# Mutations at the interface of an antibody Fv with a DivIVA domain protein

The starting design was an antibody Fv modelled against an acidic helical surface and neighbouring loops of a DivIVA domain-containing protein from Ornithinimicrobium.

Target sequence: MSTDDTPTVPVPDGVSEGDLPQPGEFPTTRVSQGYKPEQVDALIEDVFDAVRTGSPAPSIADAKFDATRGVRKGYEEEAVDDYLDELSEALGQDPTPEPDDGTTTGTE

Starting design: VH: EVQLQQSGAELVKPGASVKLSCKASGYTFTRYQMHWVKQRPGRGLEWIGRIHYTRGHTKYNLKFKSKATLTVDKPSSTAYMQLSSLTSEDSAVYYCARKPSRSGSSEIYWGQGTTLTVSS VL: QAVVTQESALTTSPGETVTLTCRSSTGAVLDPYDVNWVQEKPRHLFTGLIGGKNKRMPGVPARFSGSLIGNKAALTITGAQTEDEAIYFCALRHDNLHVFGGGTKLTVL

Here is the predicted structure of the unmutated complex.
């Protein structure tokens, strides 16, 4: 469902695990929904493992995370997204994206 | 280098809707969260919400959840905020703001603001 | 929900050091990631000063610095100048949301 279906991208030559930003502890939600922590943690571990082994890493732009429900705490999405943007940059993953130039939201 | 160019001033009647725009240049837009902020005289600043271009995730201040709708158009590097069912309480200056891709920190750049006047 | 409190006004003189504070009703401000400072000058000119992690924005003079002091966030202007007369807002992250303080009007005489 989640990260198992995420496409992968080759890691550029010369990127080592020491070049990657460390995630630290993400703040968790109190009342609002957040990302499910296990899904975020799994993506990050898969990225670090790919770099350690020289394997293709998950595409961070394509990663999706389910929201937490009820009283369960999740990771605050803003902090996770900020980290993932740094991680994507360190991996040299091209965020341009599917600039399929198609309109993506709304009826614009 | 980073620029956020917002659309021009609007004068609208109560009950209408308006769509404000914020065009970004000087960065790789797909890595960024765009925030929107409201300023009324004497009332300070209120955070409206944010949108992430690539993941499409939005988060709203609960006060604005039925008032504002945030969207993006990736090909034009433009973020939009639609405000619905306008009343005089919506008269304000509205700003977009975002973080740069290369900082590794939570820095925010601001647009110049769009003045909205809701008047009968 | 959360209320962010700043001094309503402060007065200083050129060359003096002044510290503006920013306090949250929800508790101590413990993580500089959560803190942003912005300056407003006339005609709605907003300039980001200090981003998260107390990072000074590019082009902001070195006399501006962010810190945590006690349970509050702080903006210090070391050697204030007349062009620093402005309104200063802090914004604090809490529970995936942002809340602005009411702003401090700084007068430099």
């Amino acid at each position: 469902m989640s990260t198992d279906d995420t496409p992968t991208v080759p890691v550029p030559d010369g990127v080592s695990e020491g070049d990657l930003p460390q995630p630290g502890e993400f703040p968790t939600t109190r009342v609002s929904q957040g990302y499910k922590p296990e899904q975020v943690d799994a993506l990050i571990e898969d990225v670090f493992d790919a770099v350690r082994t020289g394997s293709p890493a998950p595409s961070i732009a394509d990663a999706k995370f389910d929201a937490t429900r009820g009283v369960r705490k999740g990771y605050e999405e803003e902090a996770v997204d900020d980290y993932l943007d740094e991680l994507s940059e360190a991996l040299g993953q091209d965020p341009t994206p599917e600039p399929d130039d198609g309109t993506t939201t709304g009826t614009e | 280098e980073v620029q956020l160019q917002q659309s021009g001033a609007e004068l609208v009647k109560p009950g209408a809707s308006v769509k404000l725009s914020c065009k970004a240049s000087g960065y790789t837009f797909t890595r960024y969260q765009m925030h929107w902020v409201k300023q009324r005289p004497g009332r300070g600043l209120e955070w409206i919400g944010r949108i992430h271009y690539t993941r499409g995730h939005t988060k709203y201040n609960l006060k604005f959840k039925s008032k504002a709708t945030l969207t993006v158009d990736k090909p034009s590097s433009t973020a939009y905020m639609q405000l619905s069912s306008l009343t005089s309480e919506d008269s304000a200056v509205y700003y977009c703001a975002r973080k740069p891709s290369r900082s590794g920190s939570s820095e925010i750049y601001w647009g110049q603001g769009t003045t909205l006047t809701v008047s009968s | 929900q959360a209320v962010v409190t700043q001094e309503s006004a402060l007065t200083t003189s050129p060359g003096e050091t002044v510290t503006l504070t920013c306090r949250s009703s929800t508790g101590a401000v413990l993580d500089p990631y959560d803190v942003n400072w912005v300056q407003e000058k006339p005609r709605h000119l907003f300039t980001g000063l200090i981003g998260g992690k107390n990072k000074r924005m590019p082009g902001v003079p070195a006399r501006f610095s962010g810190s945590l002091i006690g349970n509050k966030a702080a903006l210090t202007i070391t050697g204030a100048q007349t062009e620093d007369e402005a309104i200063y807002f802090c914004a604090l992250r809490h529970d995936n949301l942002h809340v602005f303080g009411g702003g401090t009007k700084l007068t430099v005489l």

All structures and binding outcomes here were computed, and none was measured. Numbering is sequential along each chain, with antibody residues marked heavy or light.

Heavy R50, R55, K59 and K99 formed salt bridges with a cluster comprising target E77, E78, D81, D82 and D85, and heavy H52 hydrogen-bonded to target D85. In CDR-L3, light D95 bonded to the backbone of target R30, V31 and S32, and light N96 to that of target E77 and E78.

## 1. Heavy S103R

Heavy S103R, in CDR-H3, was predicted to leave stability about unchanged and was not kept. The serine had no steady partner, whereas arginine bonded to the backbone of target Q22 and P23, lay against D82 and Y83, and formed a salt bridge with E86. The pose shifted, however, and contacts lost by heavy Q33, heavy T54 and light Y33 may have offset these gains.

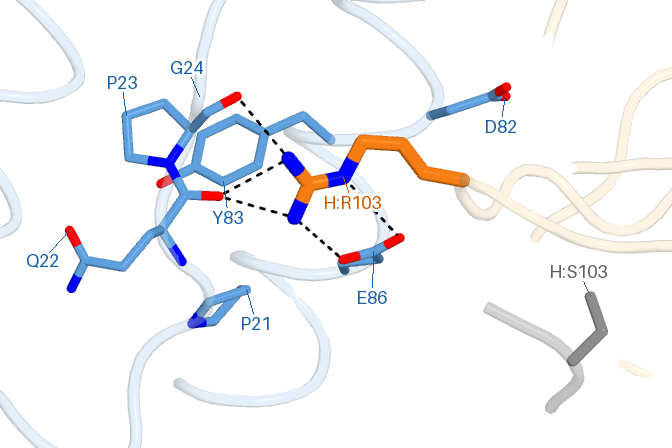
Heavy S103R near target Q22, P23 and E86, with the old binder laid onto the new pose (old side chain gray, new one orange, target residues blue). Throughout, dashed lines are the polar contacts of just the one model drawn; the discussion ignores those that don't recur across predictions.

## 2. Heavy T30V, Y32F and R55V

Together, heavy T30V, Y32F and R55V were expected to hurt binding severely. In the parent sequence, heavy T30 had bonded to the backbone of target P95, heavy Y32 had grazed target D85, and heavy R55 had paired with target D81 and D85. The mutant could not be placed reliably. Losing the salt bridges was a plausible cause, although no mutation was tested alone.

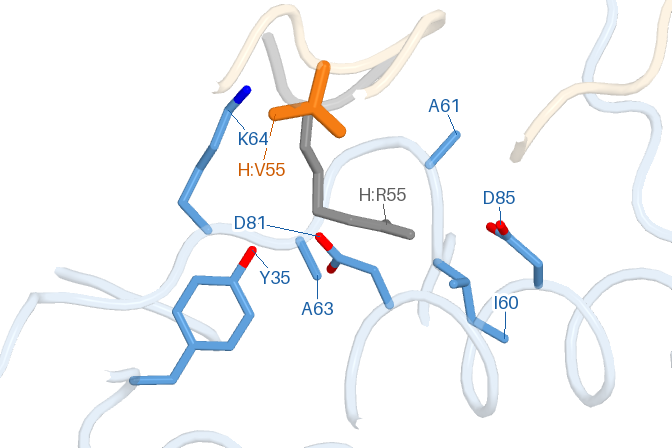
Heavy R55V near target D81 and D85, with the mutant laid onto the earlier pose.

## 3. Heavy T54I, R102G and S103R

The combination of heavy T54I, R102G and S103R was predicted to stabilize the complex and became the parent sequence. Heavy I54, like the threonine, rested on target A61. Heavy G102 replaced an unengaged arginine and bonded through its backbone to target D82, while heavy R103 again reached target Q22, P23 and E86 in a shifted pose. Glycine may have helped the loop settle, but the results showed only that heavy S103R alone was insufficient.

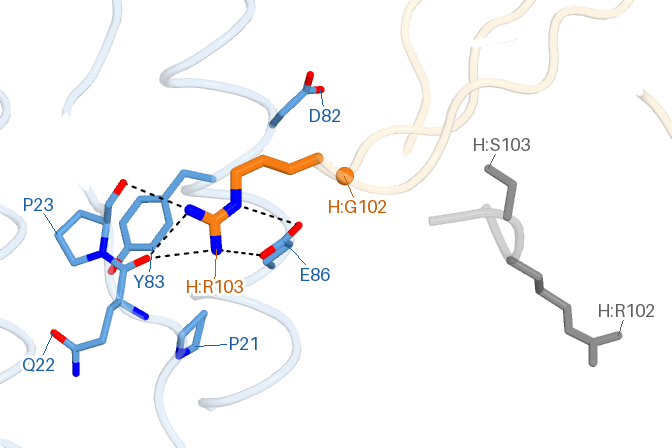
Heavy S103R and R102G near target P23, D82 and E86, with the old binder laid onto the new pose.

## 4. Light D95G

Light D95G was predicted to destabilize the complex greatly. The aspartate had hydrogen-bonded to the backbone of target R30, V31 and S32, whereas glycine only brushed target E76 and E78. A carboxylate can accept bonds from successive backbone amides, and this probably anchored CDR-L3 to the target loop.

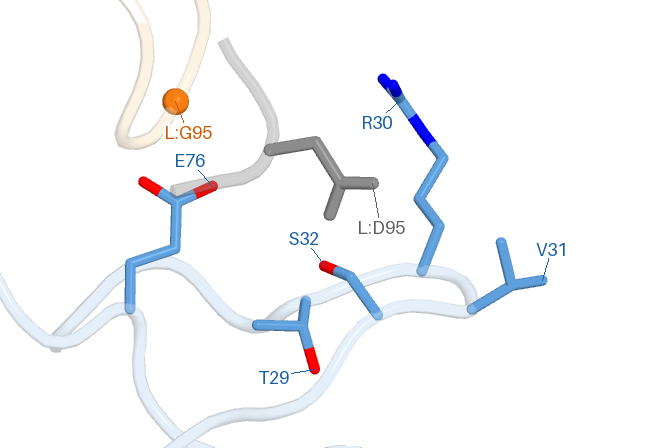
Light D95G beside target R30, V31, S32 and E76.

## 5. Light N96G

With light N96G, no appreciable change in binding was expected, and the parent sequence stood. Asparagine's bonds to target Q33 and E77 gave way to a bond from the glycine backbone to target E76. Either this compensated, or the amide side chain had contributed little.

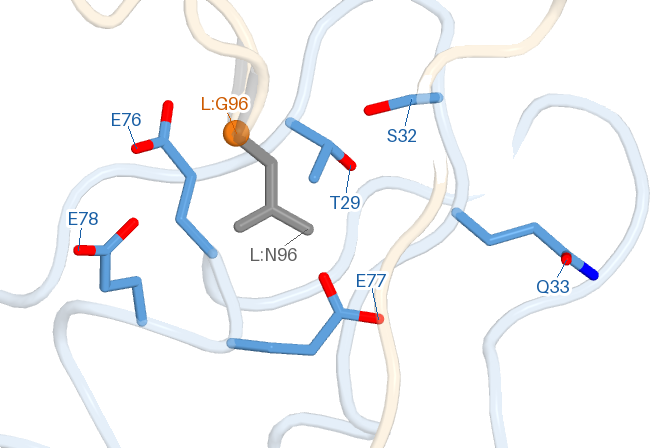
Light N96G beside target Q33, E76 and E77.

## 6. Light D95P

Light D95P was expected to hurt substantially. Proline made only glancing contact with target T28, T29, S32 and E76, and heavy H57 and K59 lost interactions with target E77. Proline restricts a backbone and glycine loosens it, so their shared outcome pointed to the missing aspartate hydrogen bonds.

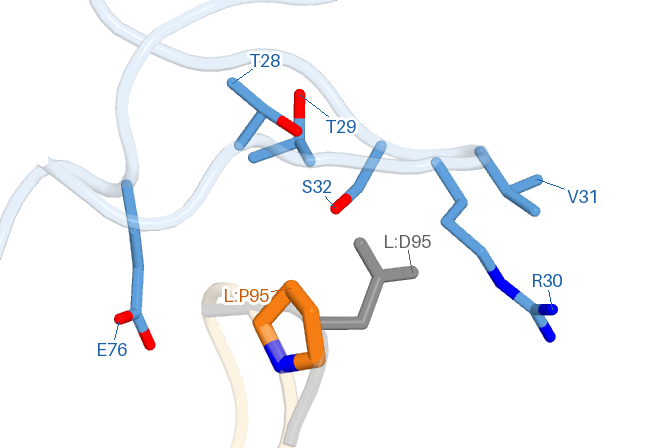
Light D95P beside target T29, R30, V31 and S32.

## 7. Heavy Y27E and H52L, light H94F

For heavy Y27E and H52L with light H94F, the prediction was strong destabilization, and no dependable pose emerged. Heavy Y27 had lacked a steady contact and light H94 had only skimmed target R30, but heavy H52 had sat against target D81 and bonded to D85. Leucine cannot make that bond, which made it a likely, though unproven, contributor.

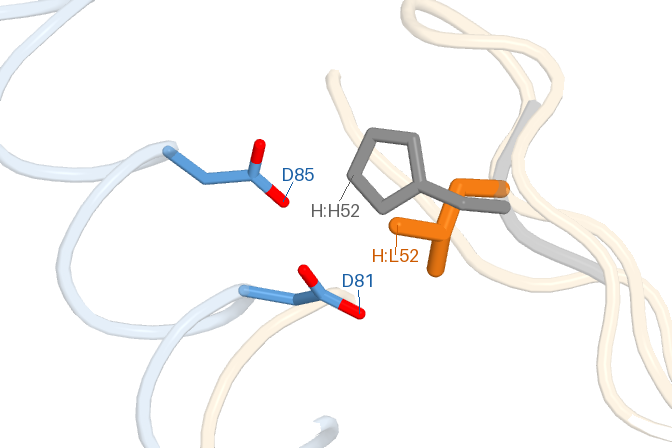
Heavy H52L beside target D81 and D85.

## 8. Heavy H52K

Heavy H52K was predicted to destabilize the complex markedly. Lysine stayed against target D81 and replaced histidine's hydrogen bond to D85 with a salt bridge. However, heavy R50 lost contacts with target E77 and E78, and heavy I54 left target A61. The compact ring apparently suited CDR-H2 better than a long, flexible cation, even on an acidic surface.

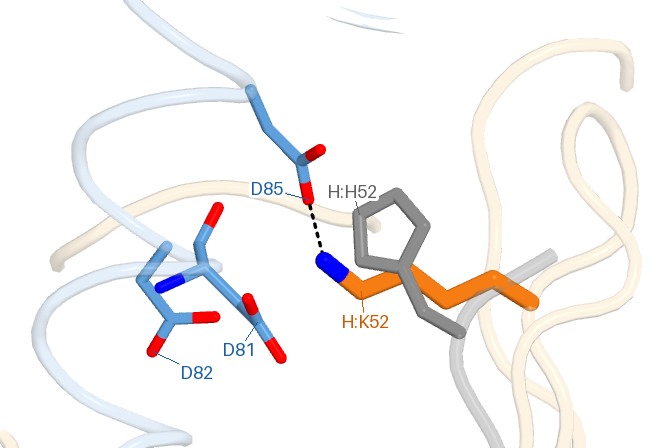
Heavy H52K beside target D81, D82 and D85.

## 9. Light N96D

Light N96D was expected to help and was carried forward. Asparagine had bonded to the backbone of target Q33 and E77; aspartate bonded to that of E77 and E78, and neighbouring light D95 gained packing against target V31 and S32. Better seating of the loop may have outweighed repulsion from target E76, E77 and E78.

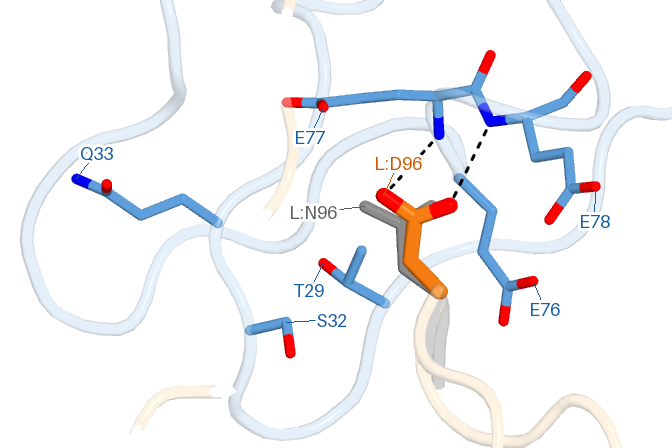
Light N96D beside target Q33, E76, E77 and E78.

## 10. Light H94Y

Light H94Y was predicted to be roughly neutral and was not retained. Tyrosine lay against target R30 as histidine had, suggesting that either ring could supply this contact.

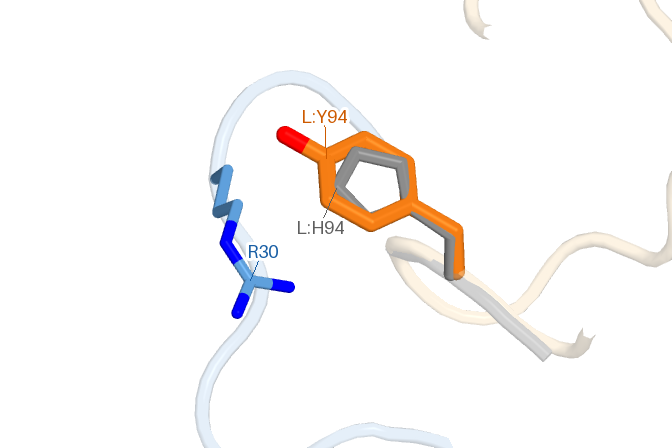
Light H94Y beside target R30.

## 11. Heavy R55D and R103Y, light T26S

The mutant carrying heavy R55D, heavy R103Y and light T26S was expected to hurt binding greatly, and its placement was uncertain. Heavy R55 had formed salt bridges with target D81 and D85, and heavy R103 with target E86, while light T26 had scarcely reached target R30. Removing both cations and adding an acid probably spoiled the charge match, although individual effects were unresolved.

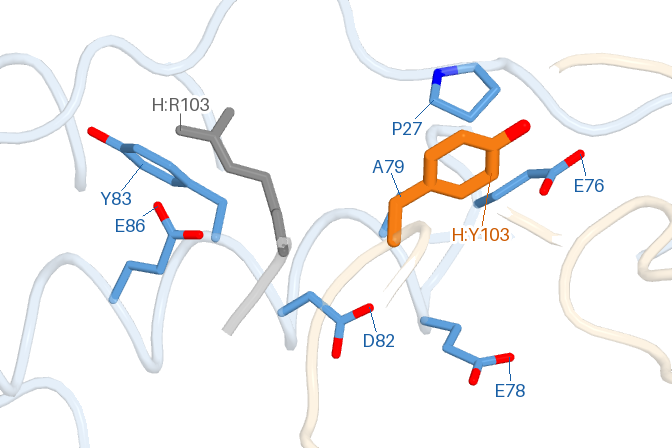
Heavy R103Y near target D82, Y83 and E86, with the mutant laid onto the earlier pose.

## 12. Heavy H35N, G102Y and R103H

Heavy H35N, G102Y and R103H were jointly predicted to destabilize the complex. Heavy N35 lost histidine's marginal contact with target E78, and heavy Y102 added packing against target P27, A79 and D82. Heavy H103 hydrogen-bonded to target E86 but lacked arginine's salt bridge and its bonds to target Q22 and P23. The pose shifted and heavy R55 lost its bridge to target D85, so the added bulk may have come at the cost of charge pairing.

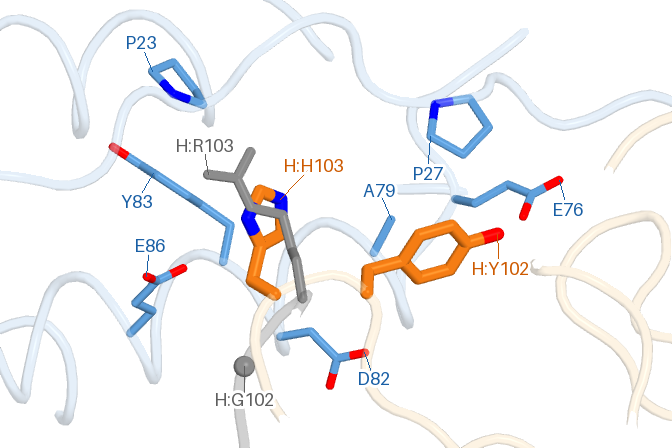
Heavy R103H and G102Y near target P23, P27, D82 and E86.

## 13. Heavy S101R

Heavy S101R was expected to hurt. Serine had rested against target D85, whereas arginine reached target E89 for a salt bridge. Meanwhile, heavy K99 lost its bridge to target E78 and heavy R103 lost packing against target D82 and E86, suggesting that the long side chain disturbed CDR-H3.

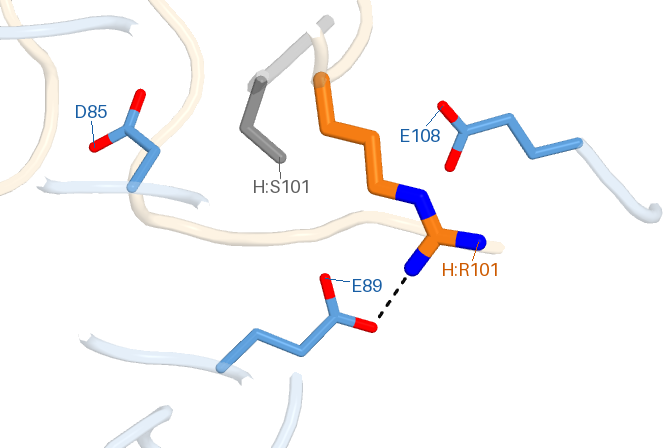
Heavy S101R near target D85, E89 and E108.

## 14. Heavy G26T and T58Y, light D96T

Combining heavy G26T and T58Y with light D96T was predicted to destabilize the complex severely. The heavy positions lost only faint contacts, with target D100 and E77 respectively. Light T96 still touched target E76 but lacked aspartate's bonds to the backbone of E77 and E78. That loss offered the clearest explanation, though it was not isolated.

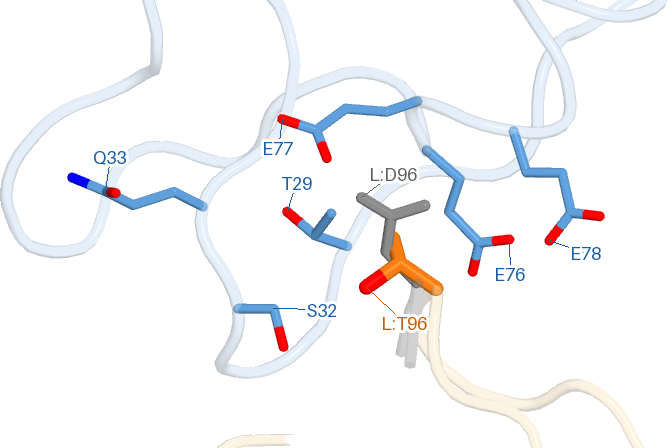
Light D96T beside target E76, E77 and E78.

## 15. Heavy S101T

Heavy S101T was predicted to stabilize the complex and entered the parent sequence. Threonine kept serine's packing against target D85 and added a hydrogen bond to it, while heavy Q33 gained one to target D81. The branched side chain may have oriented the hydroxyl without crowding the loop.

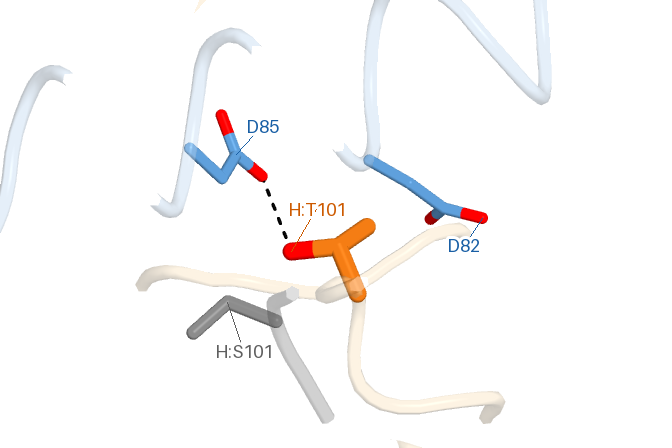
Heavy S101T beside target D82 and D85.

## 16. Light D96N

The reversion light D96N was expected to hurt considerably and was discarded. Asparagine touched target T29 and E76 and bonded to the backbone of Q33 and E77, giving up the bond to E78. This agreed with the earlier preference for aspartate, although the contacts did not explain the size of the effect.

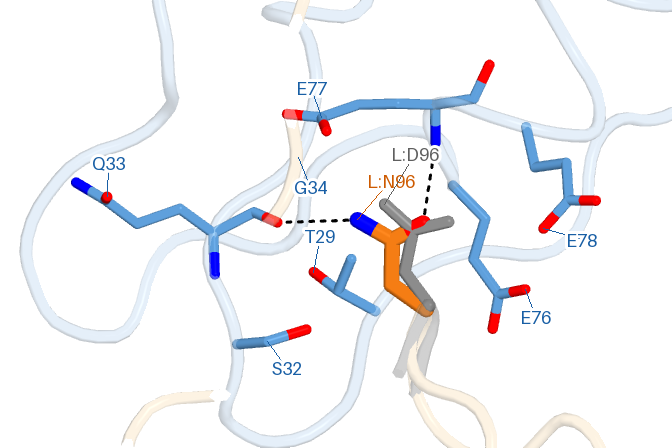
Light D96N beside target T29, Q33, E77 and E78.

## The final design and what the target favored

The best design carried heavy T54I, S101T, R102G and S103R with light N96D. It was predicted to bind far better than the starting design, with a confidently modelled interface.

Final design: VH: EVQLQQSGAELVKPGASVKLSCKASGYTFTRYQMHWVKQRPGRGLEWIGRIHYIRGHTKYNLKFKSKATLTVDKPSSTAYMQLSSLTSEDSAVYYCARKPTGRGSSEIYWGQGTTLTVSS VL: QAVVTQESALTTSPGETVTLTCRSSTGAVLDPYDVNWVQEKPRHLFTGLIGGKNKRMPGVPARFSGSLIGNKAALTITGAQTEDEAIYFCALRHDDLHVFGGGTKLTVL

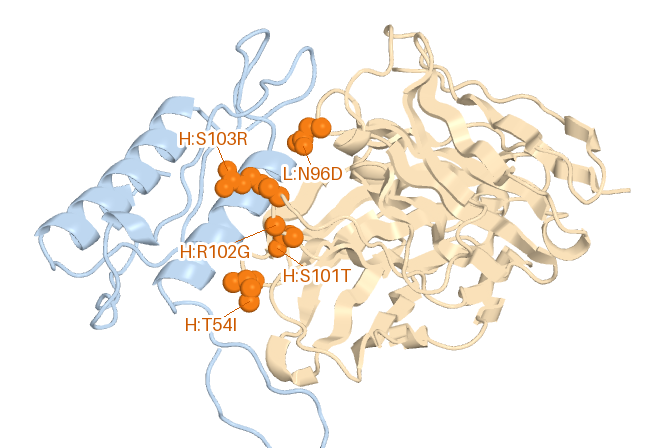
The final complex, with the target pale blue, the binder pale orange and side chains that differ from the start as orange spheres.

Along the target's acidic helix, the predictions favored designs with arginines at heavy 50, 55 and 103, facing target E77 and E78, D81 and D85, and E86 respectively. Close to target D85, they preferred compact hydrogen-bonding side chains: histidine at heavy 52 and threonine at heavy 101. Isoleucine at heavy 54, glycine at heavy 102 and arginine at heavy 103 were supported as a group. In CDR-L3, the predictions favored aspartates at light 95 and 96, which engaged the target backbone despite nearby acidic side chains.

They disfavored glycine or proline at light 95, combinations that removed heavy R55 or R103, and the long cations tried at heavy 52 and 101. On this acidic target, a new salt bridge was not enough to improve predicted binding when neighbouring contacts were lost.